The starting design was a three-helix minibinder of 63 residues, set against a GntR family transcriptional regulator from Clostridium. Its first helix supplied most of the interface, with support from the third.

Target sequence: MLRVDPRSSTPIYKQIEFRIKELILKGALKSGEKLPSVREMAVLLTINPNTISKAYGNLEREGIIETLRGKGTFITANYKGSVDEKKMEYIREVLKTIILEASYSGIDKEEFINIVKQIFSEIRSEKV

Starting design: SLSLAAQSVLAARRIAKSLAGSPRMARQIEQLERDFVEALRRSDDSRGVSRRFFRKLLRIVRQ

The predicted pose of the binder on its target:
């Protein structure tokens, strides 16, 4: 069975968005490539089509995918993530929260940095 | 040089592999891609081959 967890505190549509973004970051899904239709994804994951449609809609609003009428849904051909001031501030705020939680758990700066390095390696080492 | 139907099945396979609940399922999905590419090479019916292999992917992920 595929690992989409309906009991997670993360909504299912966000789990799908995250996985697609992760595969794009790894190069396993390339710009210009066709994604499965909403219906095909719903059948594949055994998930309500409306949930897939919500995930695809969010990815499209972010400019990560685009739908070409009569042809399907594609990873944006010219996608290149860029950091604006608002996105940077959001990233910093989330990171501060994580660092505070890590500090209260006894993880010091050096260990935290090593965890970050490991996560980057894990994302890059999964090839498809 | 892949058809749109074939691209869609390969994307579906990569998404399914990333969500595989076991190493056995991940290996089955990986082998499916190799078989799919070979079947595409031997057939001029890319859409038919793609539909057949999408159904095979479904059988793997639902076991």
């Amino acid at each position: 069975m595929l690992r989409v967890d309906p009991r997670s505190s993360t909504p299912i549509y966000k789990q799908i968005e995250f996985r697609i973004k992760e595969l794009i970051l790894k190069g396993a899904l390339k710009s210009g490539e066709k994604l499965p239709s909403v219906r095909e994804m719903a059948v594949l994951l055994t998930i309500n089509p409306n949930t897939i449609s919500k995930a695809y809609g969010n990815l499209e609003r972010e400019g990560i995918i685009e739908t070409l009428r009569g042809k399907g849904t594609f990873i944006t051909a010219n996608y290149k993530g860029s950091v604006d001031e608002k996105k940077m501030e959001y990233i910093r705020e989330v990171l501060k929260t994580i660092i505070l939680e890590a500090s209260y758990s006894g993880i010091d700066k050096e260990e935290f940095i090593n965890i970050v390095k490991q996560i980057f390696s894990e994302i890059r080492s999964e090839k498809v | 040089s892949l058809s749109l139907a074939a691209q869609s099945v390969l994307a579906a396979r990569r998404i399914a592999k990333s969500l595989a609940g076991s190493p056995r399922m991940a290996r089955q999905i990986e082998q499916l891609e190799r078989d799919f590419v070979e079947a595409l090479r031997r057939s001029d019916d890319s859409r038919g081959v793609s539909r057949r292999f999408f159904r095979k992917l479904l059988r793997i992920v639902r076991q």

The binder's first helix ran from the target's K34 and P36 toward a largely hydrophobic patch formed by L2, V4 and L45. The third helix lay along the target's E40, V43 and L44. All structures and outcomes here were computed, and none was measured in a laboratory. Each round mutated the reference, the best binder up to that point.

Round one changed L to I at position 19, F to L at position 54 and R to F at position 62. L19 had nestled among the target's L2, V4, R19 and L45, with a backbone hydrogen bond to R3. F54 had rested on target E40, and R62 had hydrogen-bonded to the backbone of V43. Bearing these substitutions, the binder was predicted to bind far less strongly. No reliable placement emerged, and the blame could not be assigned to any one mutation.

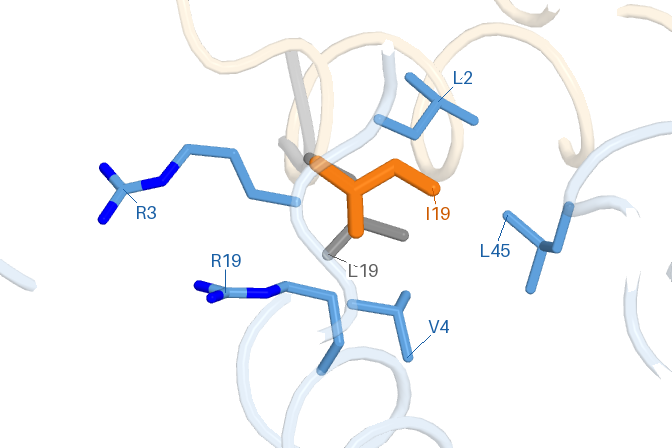
L to I at position 19, overlaid on the reference pose near target L2, V4, R19 and L45, with the old side chain gray, the new orange and target residues blue. Each close-up shows one of several predicted models, with close polar atoms joined by dashes; only those that persist from model to model count as bonds in the text.

Round two changed only L to A at position 19, the leucine seated in that hydrophobic patch. The computed binding call was a large loss, with no dependable pose. Alanine can make the same backbone bond, so the missing side-chain bulk was the likely cause.

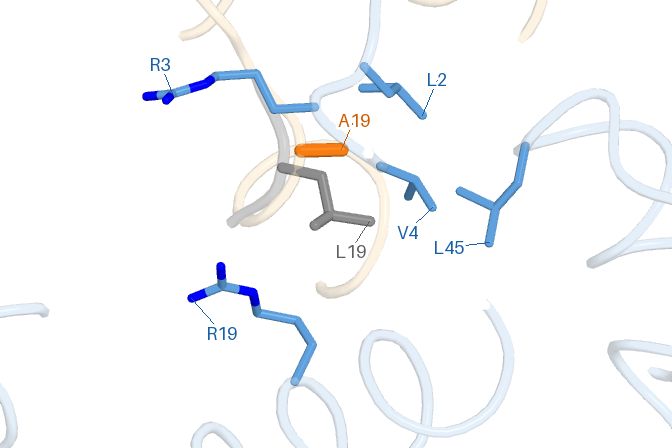
L to A at position 19, overlaid on the reference pose near target L2, V4, R19 and L45.

Round three changed L to F at position 57, where leucine had touched the target's L44. This left a far weaker predicted binder, which could not be placed with confidence. The rigid ring may have fitted poorly against the target or the binder's own helices.

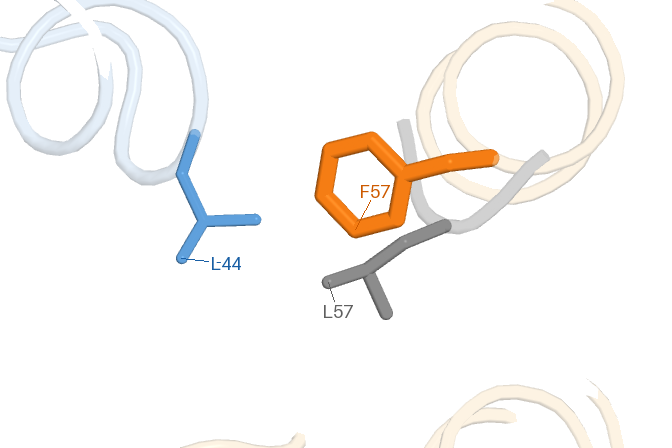
L to F at position 57, overlaid on the reference pose beside target L44.

Round four changed R to F at position 14 and G to Y at position 21. R14 had lain against target A28, hydrogen-bonded to its backbone and formed a salt bridge with E33. G21, in a loop, had shared a backbone bond with target M1. With both substitutions, the binder was expected to bind far less strongly, and its position became uncertain. Losing arginine's polar contacts or glycine's flexibility could each have been responsible.

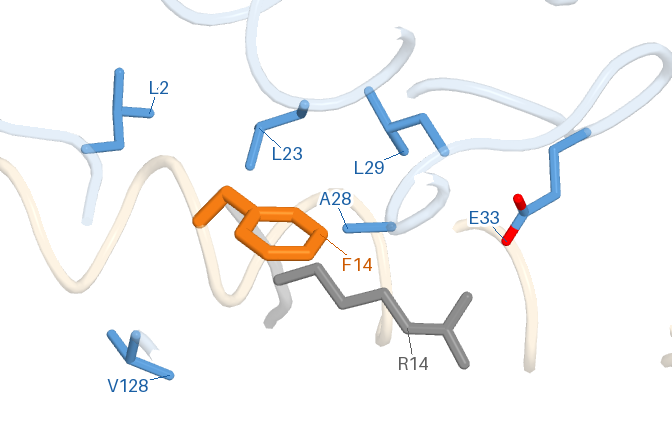
R to F at position 14, with target residues including A28, L29 and E33.

Round five changed L to Y at position 19, K to R at position 56 and R to H at position 62. L19 had occupied the hydrophobic patch, K56 had no regular target partner, and R62 had bonded to the backbone of target V43. The predicted call was a gain, and this became the reference. Y19 kept leucine's contacts and also leaned on target R3. H62 kept the V43 bond, pressed against that residue and hydrogen-bonded to T46, while R56 remained unengaged. Elsewhere, binder K17 met target V128 and binder I15 left target L23. Fuller packing at 19 and 62 plausibly helped, though neither was tested alone.

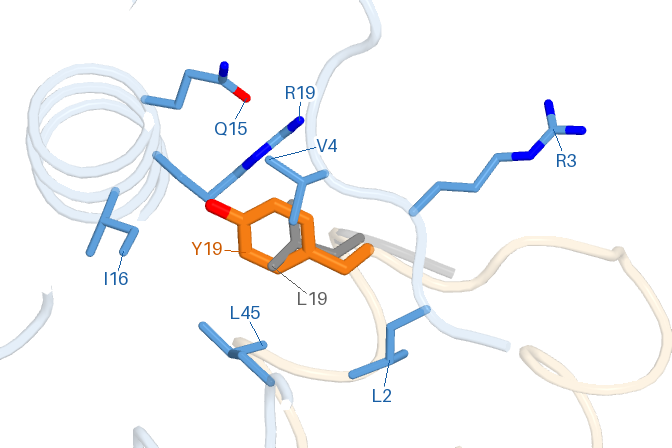
L to Y at position 19, among target L2, R3, V4, R19 and L45.

Round six changed Y to E at position 19, replacing the ring that touched target L2, R3, V4, R19 and L45. The mutation left a far weaker binder in the prediction, without a trustworthy pose. Despite the nearby arginines, this site probably needed nonpolar surface more than a complementary charge.

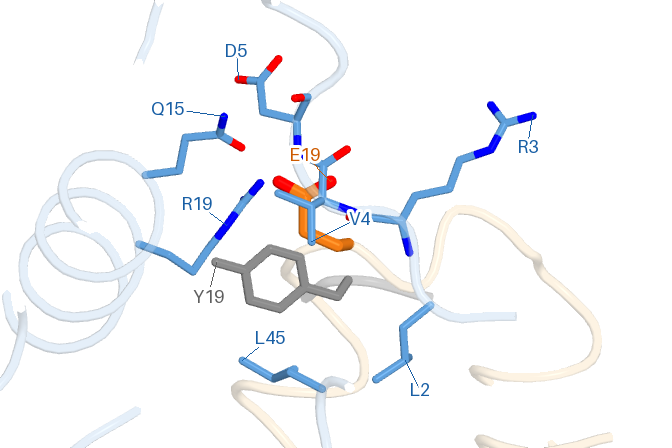
Y to E at position 19, overlaid on the reference pose near target L2, R3, V4 and R19.

Round seven returned to L to F at position 57, opposite target L44, now in the updated reference. The binder was again predicted to bind far less strongly and found no settled position. The repetition suggested a local preference for leucine's shape.

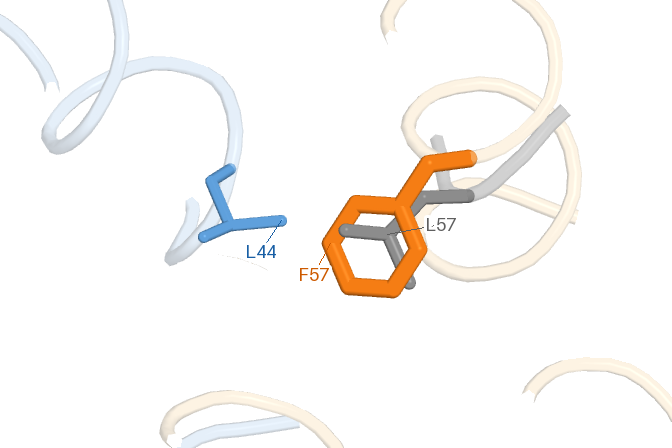
L to F at position 57, beside target L44.

Round eight changed V to L at position 37 and V to A at position 61. V37, in the second helix, had made no lasting target contact, whereas V61 had touched target L2. The computed call was a large gain, and both mutations entered the reference. A61 still touched L2 and added a backbone hydrogen bond to it, while binder R14 lost touch with target V128. The smaller residue may have let the backbones approach, although that bond did not persist in later references. L37 made no steady target contact but could have helped within the binder's fold.

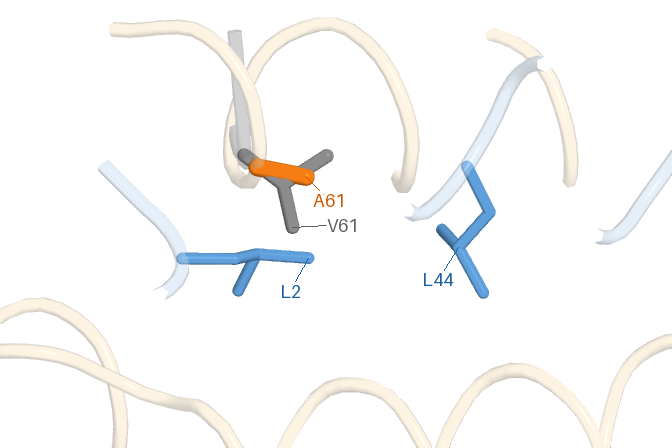
V to A at position 61, near target L2 and L44.

Round nine changed L to D at position 4, where leucine had rested on the target's K34 and F74. This left a weaker predicted binder. D4 touched both residues, but hydrogen bonds from binder S8 to target E40 and binder H62 to target T46 disappeared. A carboxylate was probably a poorer partner for the aromatic ring and lysine's hydrocarbon stem.

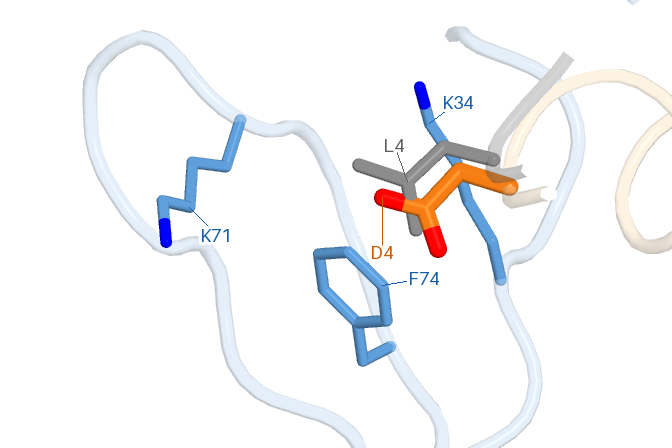
L to D at position 4, near target K34, K71 and F74.

Round ten changed A to P at position 5, a first-helix residue with no consistent target contact. Bearing this substitution, the binder was modelled as binding less strongly. P5 also stayed clear of the target, but binder S8 lost a hydrogen bond to the backbone of target L35, while binder S18 gained a backbone bond to target R19. Proline, lacking an amide hydrogen, may have distorted the helix.

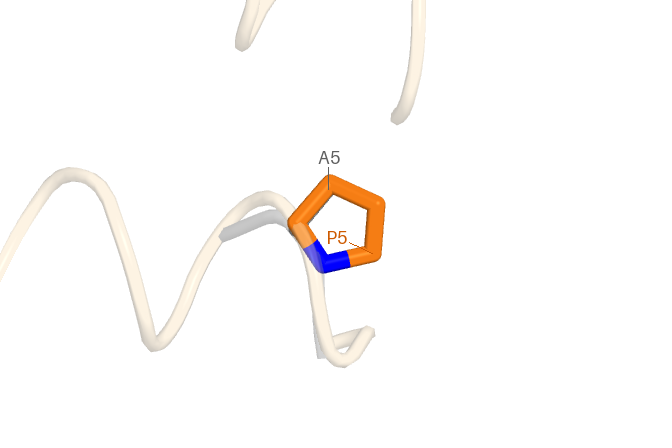
A to P at position 5, with no target residue close enough to draw.

Round eleven changed K to R at position 17 and A to K at position 20. K17 had touched target V128 and bonded to its backbone, and A20 had only grazed target L2. The predicted call was a large loss, with no credible placement. A long, charged lysine may have suited the neighborhood of L2 poorly, but the two effects were not separated.

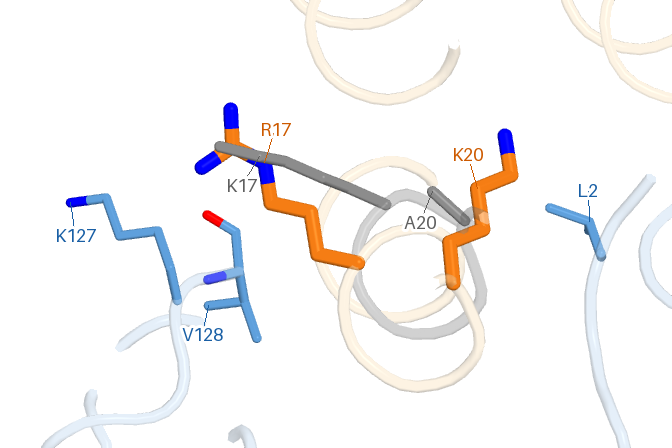
K to R at position 17 and A to K at position 20, overlaid on the reference pose near target L2, K127 and V128.

Round twelve changed S to A at position 8. The serine had touched target K34 and hydrogen-bonded to both E40 and the backbone of L35. The mutation left a far weaker computed binder, whose pose was unresolved. Since only a hydroxyl was removed, its hydrogen bonding probably helped anchor the helix.

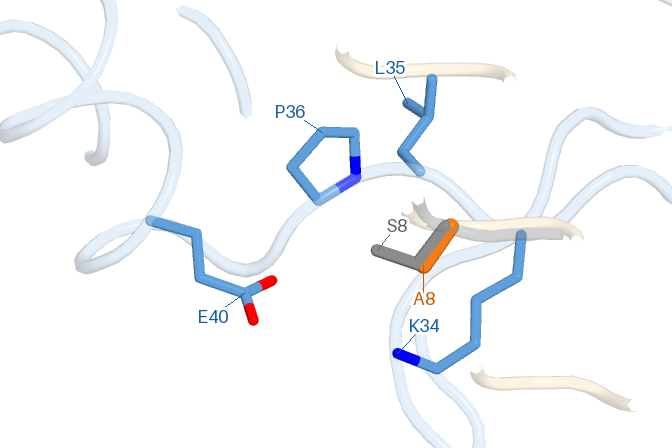
S to A at position 8, overlaid on the reference pose near target K34, L35, P36 and E40.

Round thirteen changed R to I at position 13, which had no stable contact with the target. With this substitution, the binder was predicted to bind more strongly, and it became the reference. I13 gained no target partner, but binder Q7 settled against target E33 and K34, and binder A11 against P36. Meanwhile binder L4 left target K34, R14 lost its salt bridge to target E33, and H62 its bond to target T46. These exchanges did not clearly explain the gain.

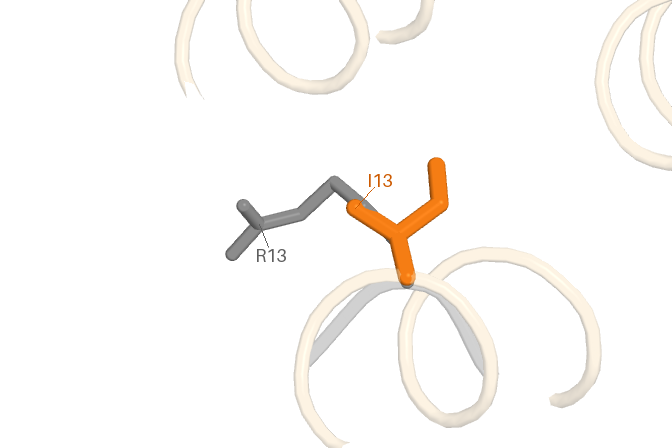
R to I at position 13, with no target residue close enough to draw.

Round fourteen changed Q to N at position 7, S to Q at position 8 and A to I at position 12. Q7 had touched target E33 and K34 and bonded to the K34 backbone, S8 had bonded to target L35 and E40, and A12 had faced target P36. The computed call was a large loss, and no convincing pose remained. Altered hydrogen-bonding reach or crowding at P36 could have contributed.

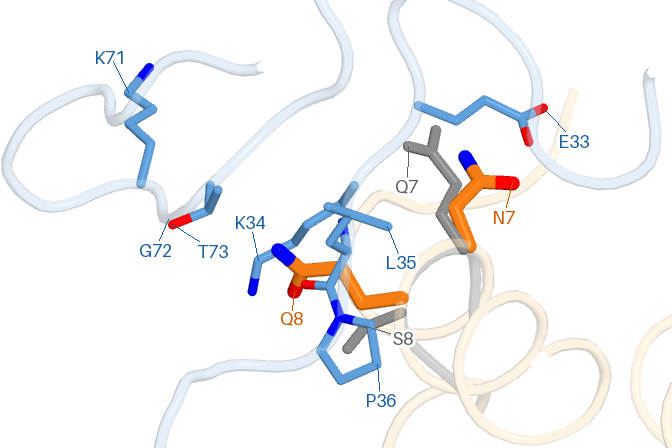
Q to N at position 7 and S to Q at position 8, overlaid on the reference pose near target E33, K34, L35 and P36.

Round fifteen changed A to L at position 11, where alanine had sat against target L35 and P36. This left a far weaker predicted binder. The pose shifted, L11 found no steady partner, and binder Q7 no longer rested on target E33 and K34. The original site apparently lacked room for leucine.

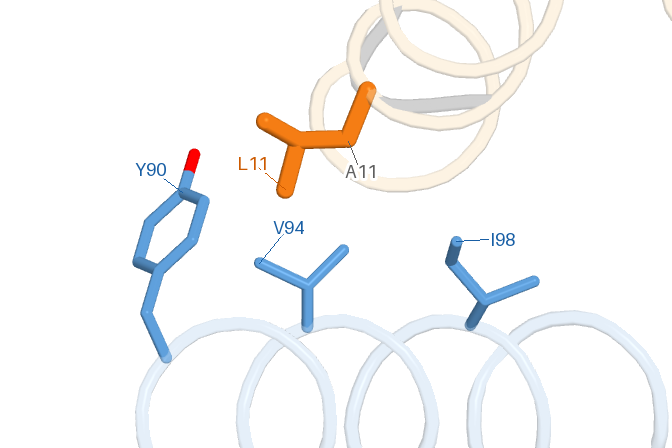
A to L at position 11, with the old binder overlaid on the new pose near target Y90, V94 and I98.

Round sixteen changed I to T at position 15, Y to M at position 19 and A to V at position 61. I15 had touched target L29, P36 and M41, Y19 had filled the hydrophobic patch, and A61 had met target L2. So mutated, the binder was expected to bind far less strongly. T15 retained only P36, M19 touched just L2 and L23 and lost the R3 backbone bond, and V61 still met L2. Binder L4 and Q7 also lost contacts, while a few formed elsewhere. Thinner hydrophobic packing was a likely cause, though no mutation was isolated.

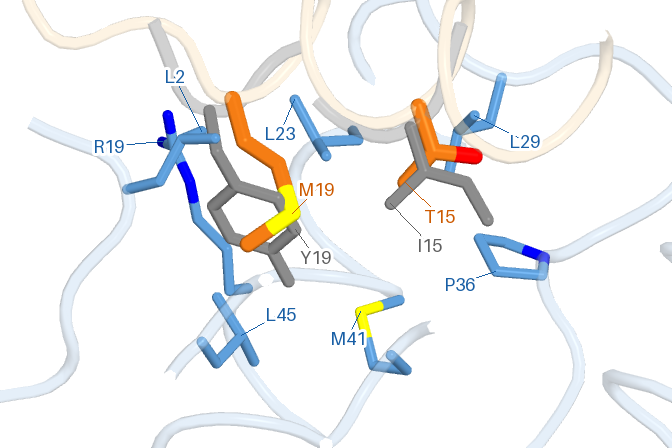
I to T at position 15 and Y to M at position 19, with the old binder overlaid on the new pose near target L2, L23, P36 and M41.

The best design was therefore the reference from round thirteen, carrying I13, Y19, L37, R56, A61 and H62. It had a confidently modelled interface and was predicted to bind far more strongly than the start.

Final design: SLSLAAQSVLAAIRIAKSYAGSPRMARQIEQLERDFLEALRRSDDSRGVSRRFFRRLLRIAHQ

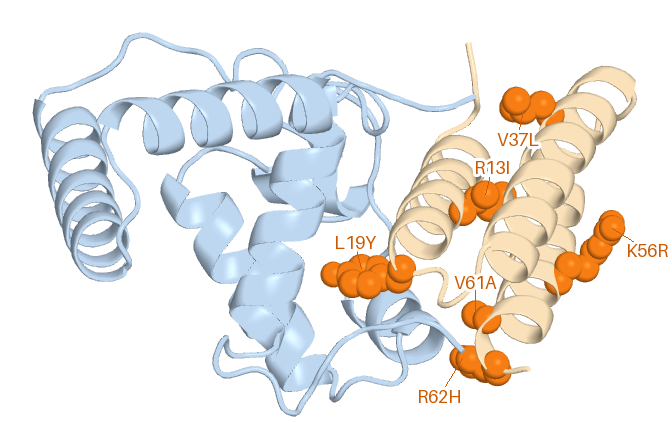
The final complex, with the target pale blue, the binder pale orange and side chains differing from the start as orange spheres.

Against this target, the predictions favored a first helix with closely matched side chains: leucine at 4 against target F74, serine at 8 bonding to target L35 and E40, a small residue at 11 against target L35 and P36, and tyrosine or leucine at 19 in the patch around target L2, V4 and L45. On the third helix they favored leucine at 57 against target L44. Isoleucine at 13 helped without a steady target contact.

Support for the binder's Q7, R14, I15 and G21, and for a small A61 and a hydrogen-bonding H62, came from their contacts and from combined mutations, and was less certain. The predictions argued against negative charge at 4 or 19, proline at 5, removing the hydroxyl at 8, added bulk at 11 or 57, and trimming 19 to alanine.